Student: How does a binder grip a surface where acidic side chains crowd around hydrophobic patches? It has to cover those patches without stranding the charges. Our target is a tetratricopeptide repeat protein from Spirochaetota.

Target sequence: MKDIKRYKDRIIGILTSDELLEFDRDSSSIIDIGYEYVELGDYRRAFKLFSIGARLHESDPDILNGLGIALCELGRFKASRQVLEKAAALYPDDAVTLANLAGVYWEEAEFEKAIHYYARSIEMDTMIPETHFNLINVYYEIGDLFMAYIACLNLLKIYPEDEQGLELRDDILLNLGLSI

Starting minibinder, 74 residues: MSEEEKLEKALDSDDDDDKAVQSRREERKKVNAEAAEEIEKTGSGSALERLRIQSPNSFLSVEATKKARKKRRQ

Co-folded model of the target and the binder:
């Protein structure tokens, strides 16, 4: 009985000894419950649980990623970046970590670093559509329509029939014609 | 001090850089919310506006994360 409903009303300091022992043996419950809190937008509970997880499983990439997301959503952008930088140092080829680190750099308006880490993430796993869309978004935000177009074409190499990608290609191309 | 109180205290940051980032983020959310409201009213919107509304944050979704982790075992 390790679903989010069981732990929903608990606070870190009131977890039973059996619940603490379970979390110590197996990080998967922390990860599943913590990401359920993230999906619900309960970032304070996600932060508390992932903080416990980071003490028990200090090098687990999914715990570090979850902690980084919770911190960023709670407005702690520097702390989020530091946690995700730690995860990226431990797992330099982890596409998920690289994409999330890029996301924090994007939030900090560090657009060159965001682009760098999105591109590295795609190099490690070309099959995550959200990473491609996030890179397109960053290029669009800084007004680099040409690179937004190129990033969109790279998505369409992998997913040539993706309707959102096709619409984005056409939209970007139209805007390029208007801005040249 | 209880563990909960320590964690709550760790979240109390007075970092000016964080405040500036939060302000930019709130403006972006406001712009996206106005765009979503207009699209609902008119039934029309650009592909970029639709992308931003559907994926409002900079992090991979839980679904995308789980899918990427499952593929890695292969």
């Amino acid at each position: 009985m390790k679903d989010i409903k069981r732990y929903k009303d608990r606070i870190i300091g009131i977890l039973t000894s059996d619940e603490l022992l379970e979390f110590d043996r197996d990080s998967s419950s922390i990860i599943d419950i913590g990401y359920e809190y993230v999906e619900l937008g309960d970032y304070r509970r996600a932060f508390k649980l992932f903080s416990i997880g980071a003490r028990l499983h200090e090098s687990d990439p999914d715990i570090l990623n979850g902690l980084g997301i919770a911190l960023c959503e709670l407005g702690r952008f520097k702390a989020s970046r530091q946690v995700l930088e730690k995860a990226a140092a431990l797992y330099p080829d982890d596409a998920v970590t690289l994409a999330n680190l890029a996301g924090v750099y994007w939030e900090e308006a560090e657009f060159e670093k965001a682009i760098h880490y999105y591109a590295r993430s795609i190099e490690m796993d070309t099959m995550i559509p959200e990473t491609h869309f996030n890179l397109i978004n960053v290029y669009y935000e800084i007004g680099d329509l040409f690179m937004a177009y190129i990033a969109c074409l790279n998505l369409l190499k992998i997913y040539p029939e993706d309707e959102q990608g096709l619409e984005l290609r056409d939209d970007i191309l139209l805007n390029l014609g208007l801005s040249i | 001090m209880s563990e909960e109180e320590k964690l709550e205290k760790a979240l109390d940051s007075d970092d000016d850089d964080d405040k500036a980032v939060q302000s930019r983020r709130e403006e972006r959310k406001k712009v996206n919310a106005e765009a979503a409201e207009e699209i609902e009213k008119t039934g029309s919107g650009s592909a970029l506006e639709r992308l931003r509304i559907q994926s409002p944050n900079s992090f991979l979704s839980v679904e995308a994360t789980k899918k990427a982790r499952k593929k890695r075992r292969q």

Tutor: Every structure and outcome here is a computational prediction, not a measurement.

Student: Does L11E, in the binder's first helix, gain or lose affinity?

Tutor: It gains predicted affinity and becomes the working design. Leucine lies against target F47 and L74, with a backbone hydrogen bond to R76; glutamate only grazes R76. The first helix loses salt bridges, while binder R69 and R72 gain them with target D32 and D62, so the benefit may come from a shift across the interface.

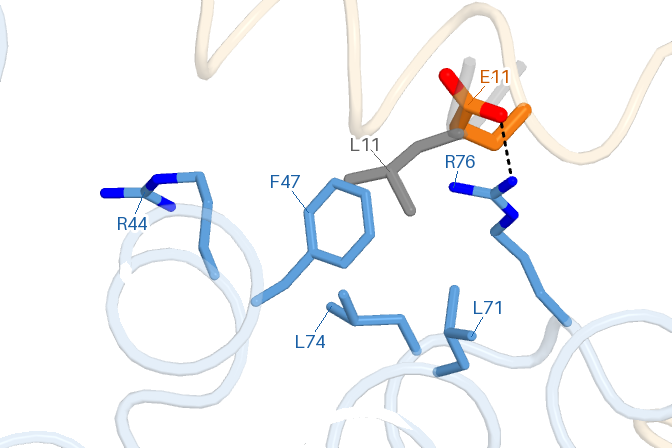
L11E near target F47, L74 and R76, with the old side chain gray, the new one orange and target residues blue. Dashes in these pictures mark polar contacts in a single prediction; the text goes by what most predictions agree on, which may be fewer bonds.

Student: Does S58R, in the loop after the second helix, weaken or strengthen the association?

Tutor: It strengthens the modelled association and is kept. Serine touches target G103 and hydrogen-bonds to E107. Arginine forms salt bridges with target E107 and E141 and adds hydrogen bonds involving W106 and Y118. A long, positive side chain plausibly suits the gap between these acids.

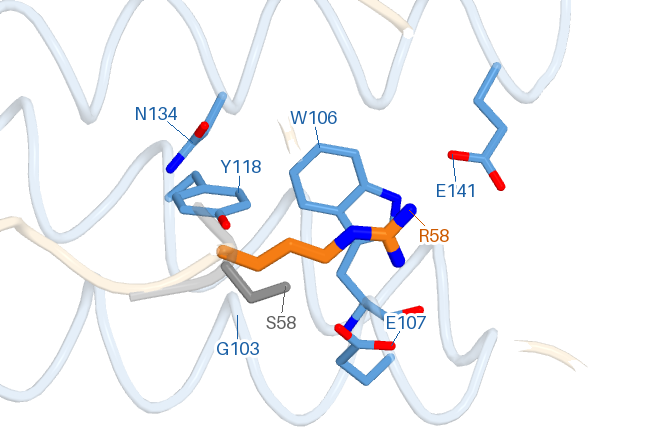
S58R among target W106, E107, Y118 and E141.

Student: What does A10I, in the first helix, do to affinity?

Tutor: Predicted affinity holds steady, so alanine stays. A backbone hydrogen bond to target R76 gives way to hydrophobic contact with F47, perhaps an even trade.

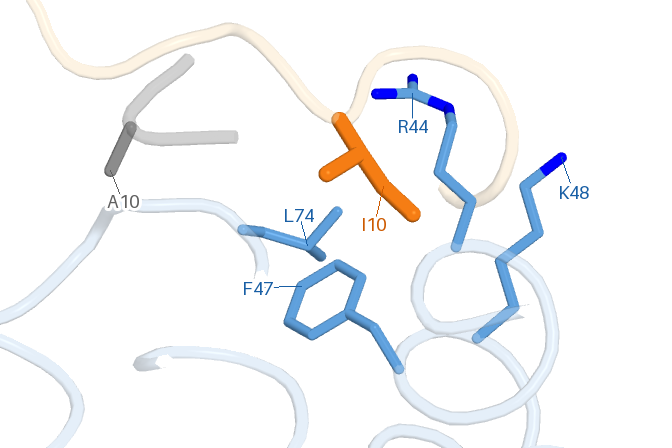
A10I near target F47 and L74, with the old binder laid onto the new pose.

Student: Suppose D14L and V21I enter the first helix, and K71R the third. What happens?

Tutor: Little change is expected, and none is kept. Position 14 has no lasting target contact either way. Isoleucine retains target F77 and E108 but loses E107, while arginine preserves the salt bridge to target D125 and adds contact with M127.

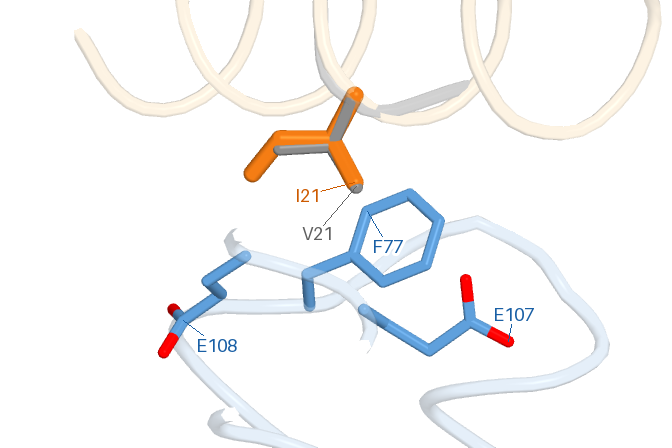
V21I beside target F77, E107 and E108.

Student: Does V21I alone gain or lose affinity?

Tutor: Neither; computed affinity is conserved, and the working design stands. The larger side chain again meets target F77 and E108 without E107. Its extra carbon brings no evident benefit.

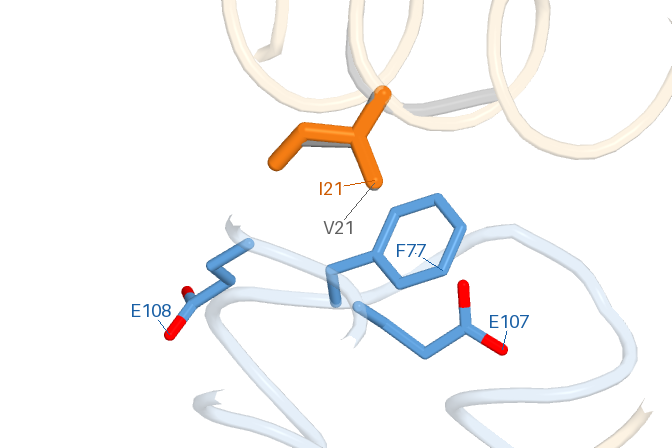
V21I as a single edit, with target F77, E107 and E108.

Student: Does neighbouring Q22L weaken or strengthen the association?

Tutor: It does neither in the model, so glutamine stays. Both side chains rest against target F77, suggesting that this contact needs neither the amide nor a greasier replacement.

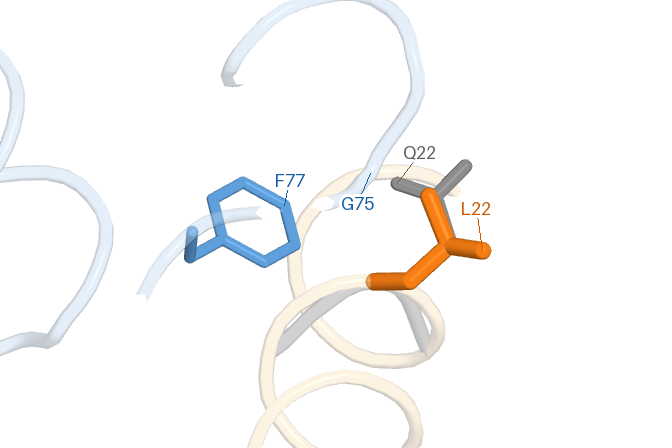
Q22L near target G75 and F77.

Student: What do E11L, D12E and R58S together do to affinity?

Tutor: They lower predicted affinity and are dropped. In the working design, binder E11 now forms a salt bridge with target R44; leucine loses that pairing but adds contact with L74. Either acid at position 12 merely brushes target R76. Serine gives up the bridges to target E107 and E141. This step reverses both accepted edits, which probably explains the loss, though it doesn't separate their shares.

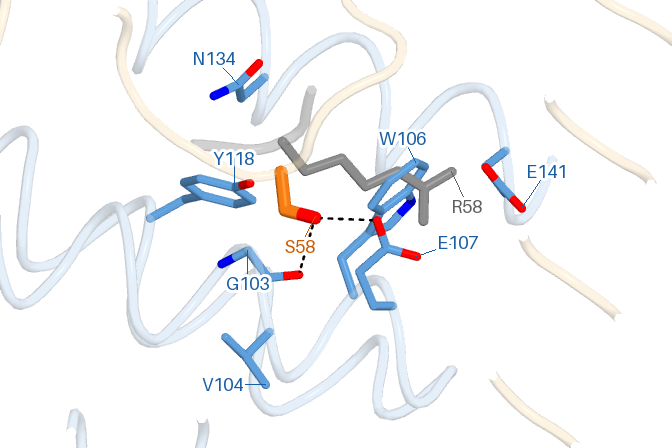
R58S among target W106, E107, Y118 and E141.

Student: Suppose V21I and K71R come with P56N, at the end of the second helix. What happens?

Tutor: Binding is predicted to improve, and all three join the working design. Isoleucine keeps valine's contacts with target F77, E107 and E108, and arginine again adds M127 to the D125 bridge. Proline skims target E107, whereas asparagine has no steady partner. Elsewhere, binder S55, T65 and R72 pick up target W106, V96 and M124, respectively.

The other two edits made no difference alongside D14L, so replacing the rigid proline may help the nearby loop settle. No step isolates P56N, however, so the gain belongs to the combination.

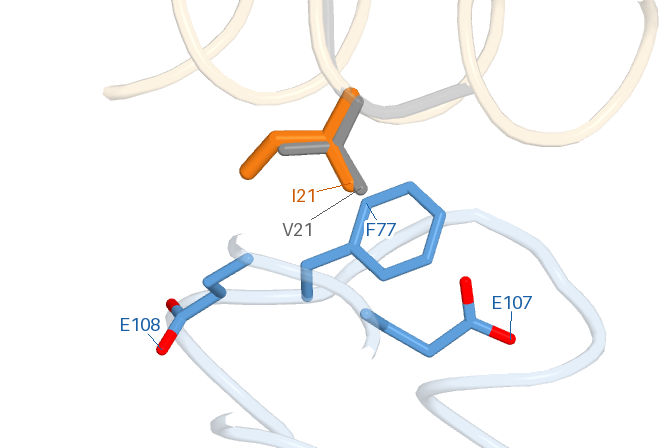
V21I, one of the combined edits, with target F77, E107 and E108.

Student: Does R52Q, in the second helix, gain or lose affinity?

Tutor: Predicted affinity is conserved, and arginine stays. Glutamine loses the salt bridge to target E141 and scarcely reaches N137. Binder R58 also pairs with that acid, which may make this bridge dispensable.

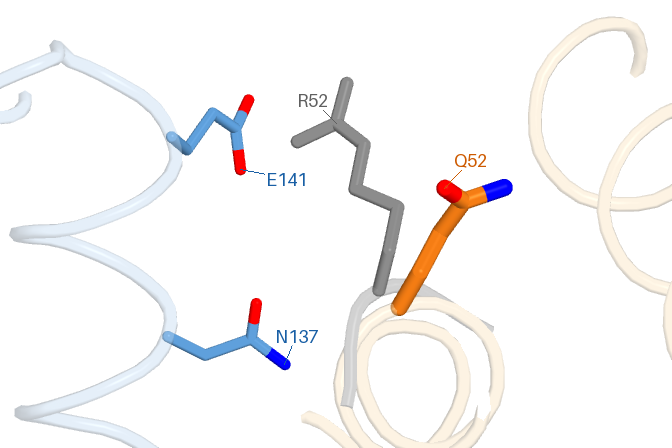
R52Q near target N137 and E141.

Student: Does E3L, near the binder's amino terminus, weaken or strengthen the association?

Tutor: Neither, by prediction, and it isn't kept. Glutamate has no stable contact, and leucine only grazes target A54, L67 and K86, probably burying too little surface to matter.

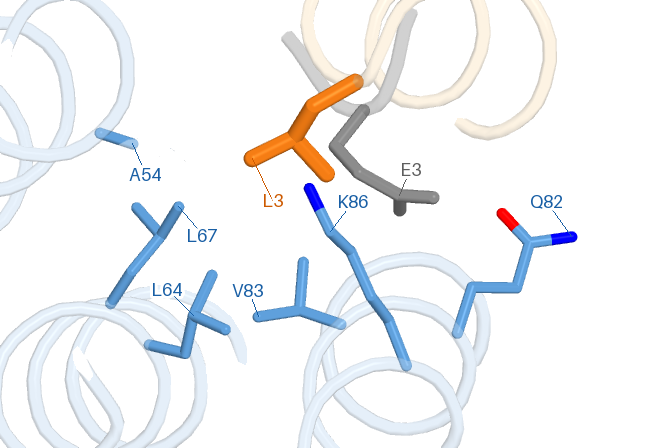
E3L near target A54, L67 and K86.

Student: What does L7E, a turn further along, do to affinity?

Tutor: Nothing meaningful in the model, so leucine stays. Although it touches the target in the starting design, it has no steady contact by this step, and glutamate finds none either.

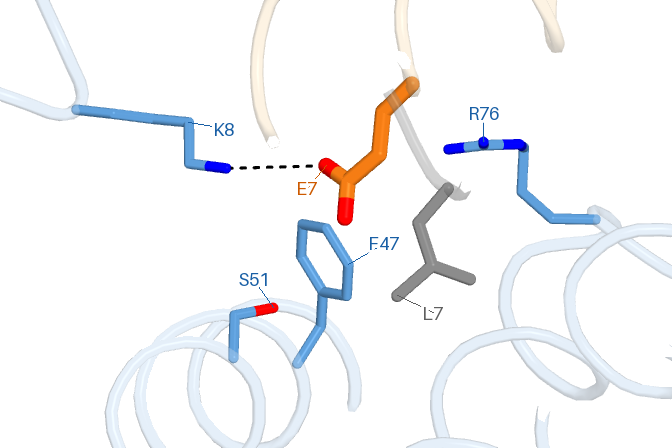
L7E near target F47, S51 and R76, with the old binder laid onto the new pose.

Student: Suppose R25D is introduced, later in that helix. What happens to binding?

Tutor: It is predicted to weaken greatly, so arginine stays. Arginine forms a salt bridge with target E73, hydrogen-bonds to the backbones of C72 and E73, and leans on F77. Short, negative aspartate loses all of this and sits near target E107, likely adding repulsion.

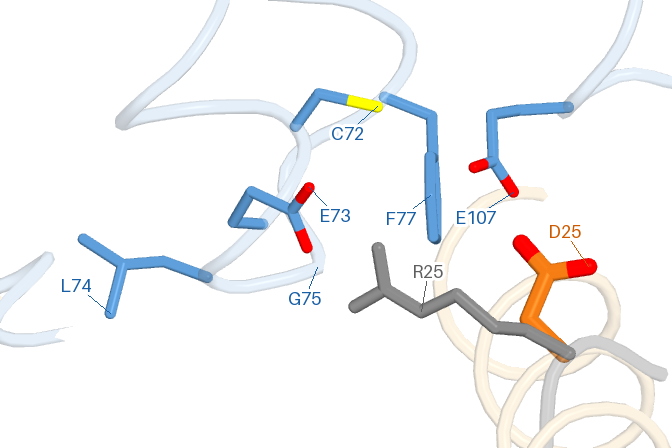
R25D among target C72, E73, F77 and E107.

Student: Does R25Y, with A64S and K66H in the third helix, gain or lose affinity?

Tutor: The variant loses predicted affinity and is set aside. Tyrosine touches target F77 and E107 and hydrogen-bonds to E73, but lacks arginine's salt bridge and bonds to the backbone. Serine turns alanine's faint contact with target E130 into a hydrogen bond, while histidine loses lysine's slight touch on D32. Losing binder R25 is a plausible cause, given R25D, but the other edits may contribute.

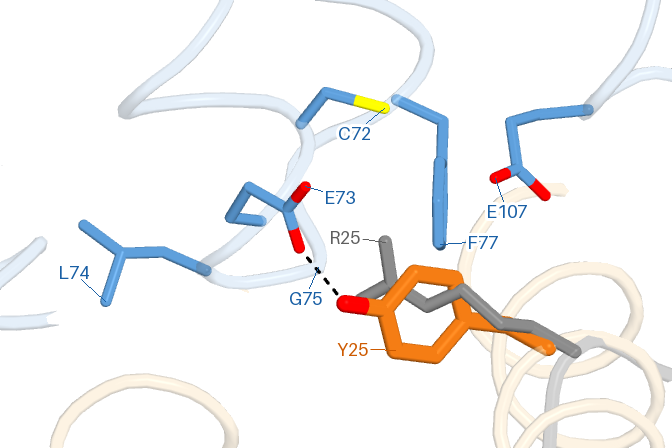
R25Y among target C72, E73, F77 and E107.

Student: Does L7F weaken or strengthen the association?

Tutor: It does neither in the prediction, and leucine remains. Phenylalanine reaches target L67 and V83, where leucine has no regular partner. The contacts don't explain why that earns nothing.

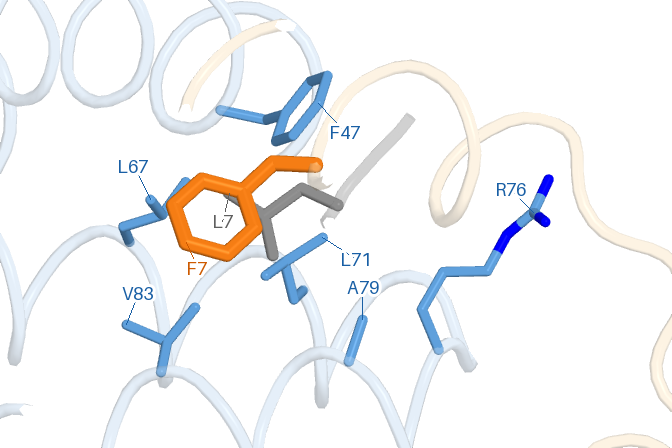
L7F near target F47, L67 and V83.

Student: What does E3S do to affinity?

Tutor: Computed affinity holds steady, and the working design is unchanged. Neither glutamate nor serine engages the target consistently, which fits the indifference to leucine here.

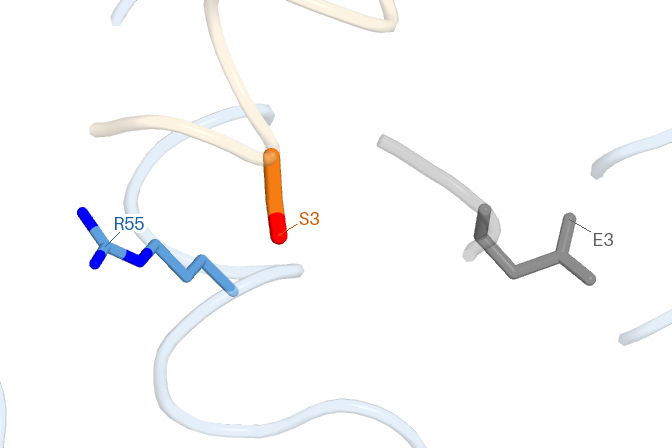
E3S near target R55, with the old binder laid onto the new pose.

Student: Which design comes out best overall?

Tutor: The one carrying L11E, V21I, P56N, S58R and K71R. It is predicted to bind far better than the start, with a confidently modelled interface.

Its sequence: MSEEEKLEKAEDSDDDDDKAIQSRREERKKVNAEAAEEIEKTGSGSALERLRIQSNNRFLSVEATKKARKRRRQ

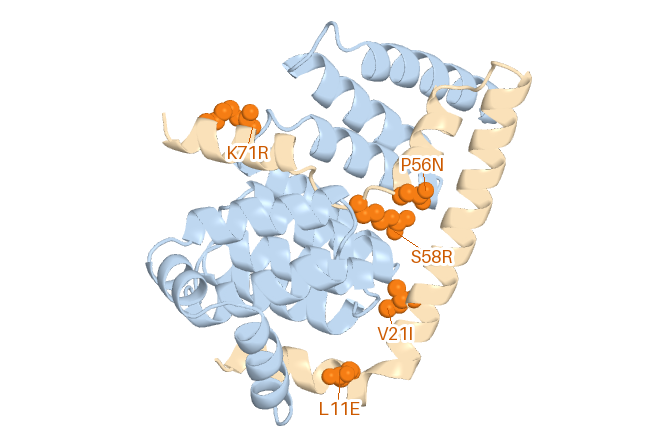
The whole final complex, with the target pale blue, the binder pale orange and side chains that differ from the start as orange spheres.

Student: So what does this target want from a binder?

Tutor: The predictions favor arginines that reach both target acids and backbone: binder R25 at target E73, and binder R58 between target E107 and E141. They also favor glutamate over leucine at binder position 11, and I21, N56 and R71 as a set.

Hydrophobic side chains cover the patches: binder F59 meets target I69, C72 and V104; binder L60 meets target V96, A99 and I128; and binder L48 and L51 share target L168. Binder D18, S61 and R69 add polar links. None of these is varied, so their importance is inferred from structure.

The predictions argue against an acid at binder position 25, probably against tyrosine there, and against undoing E11 and R58 together. Extra hydrophobic character at positions 3, 7, 10 or 22 brings no expected gain.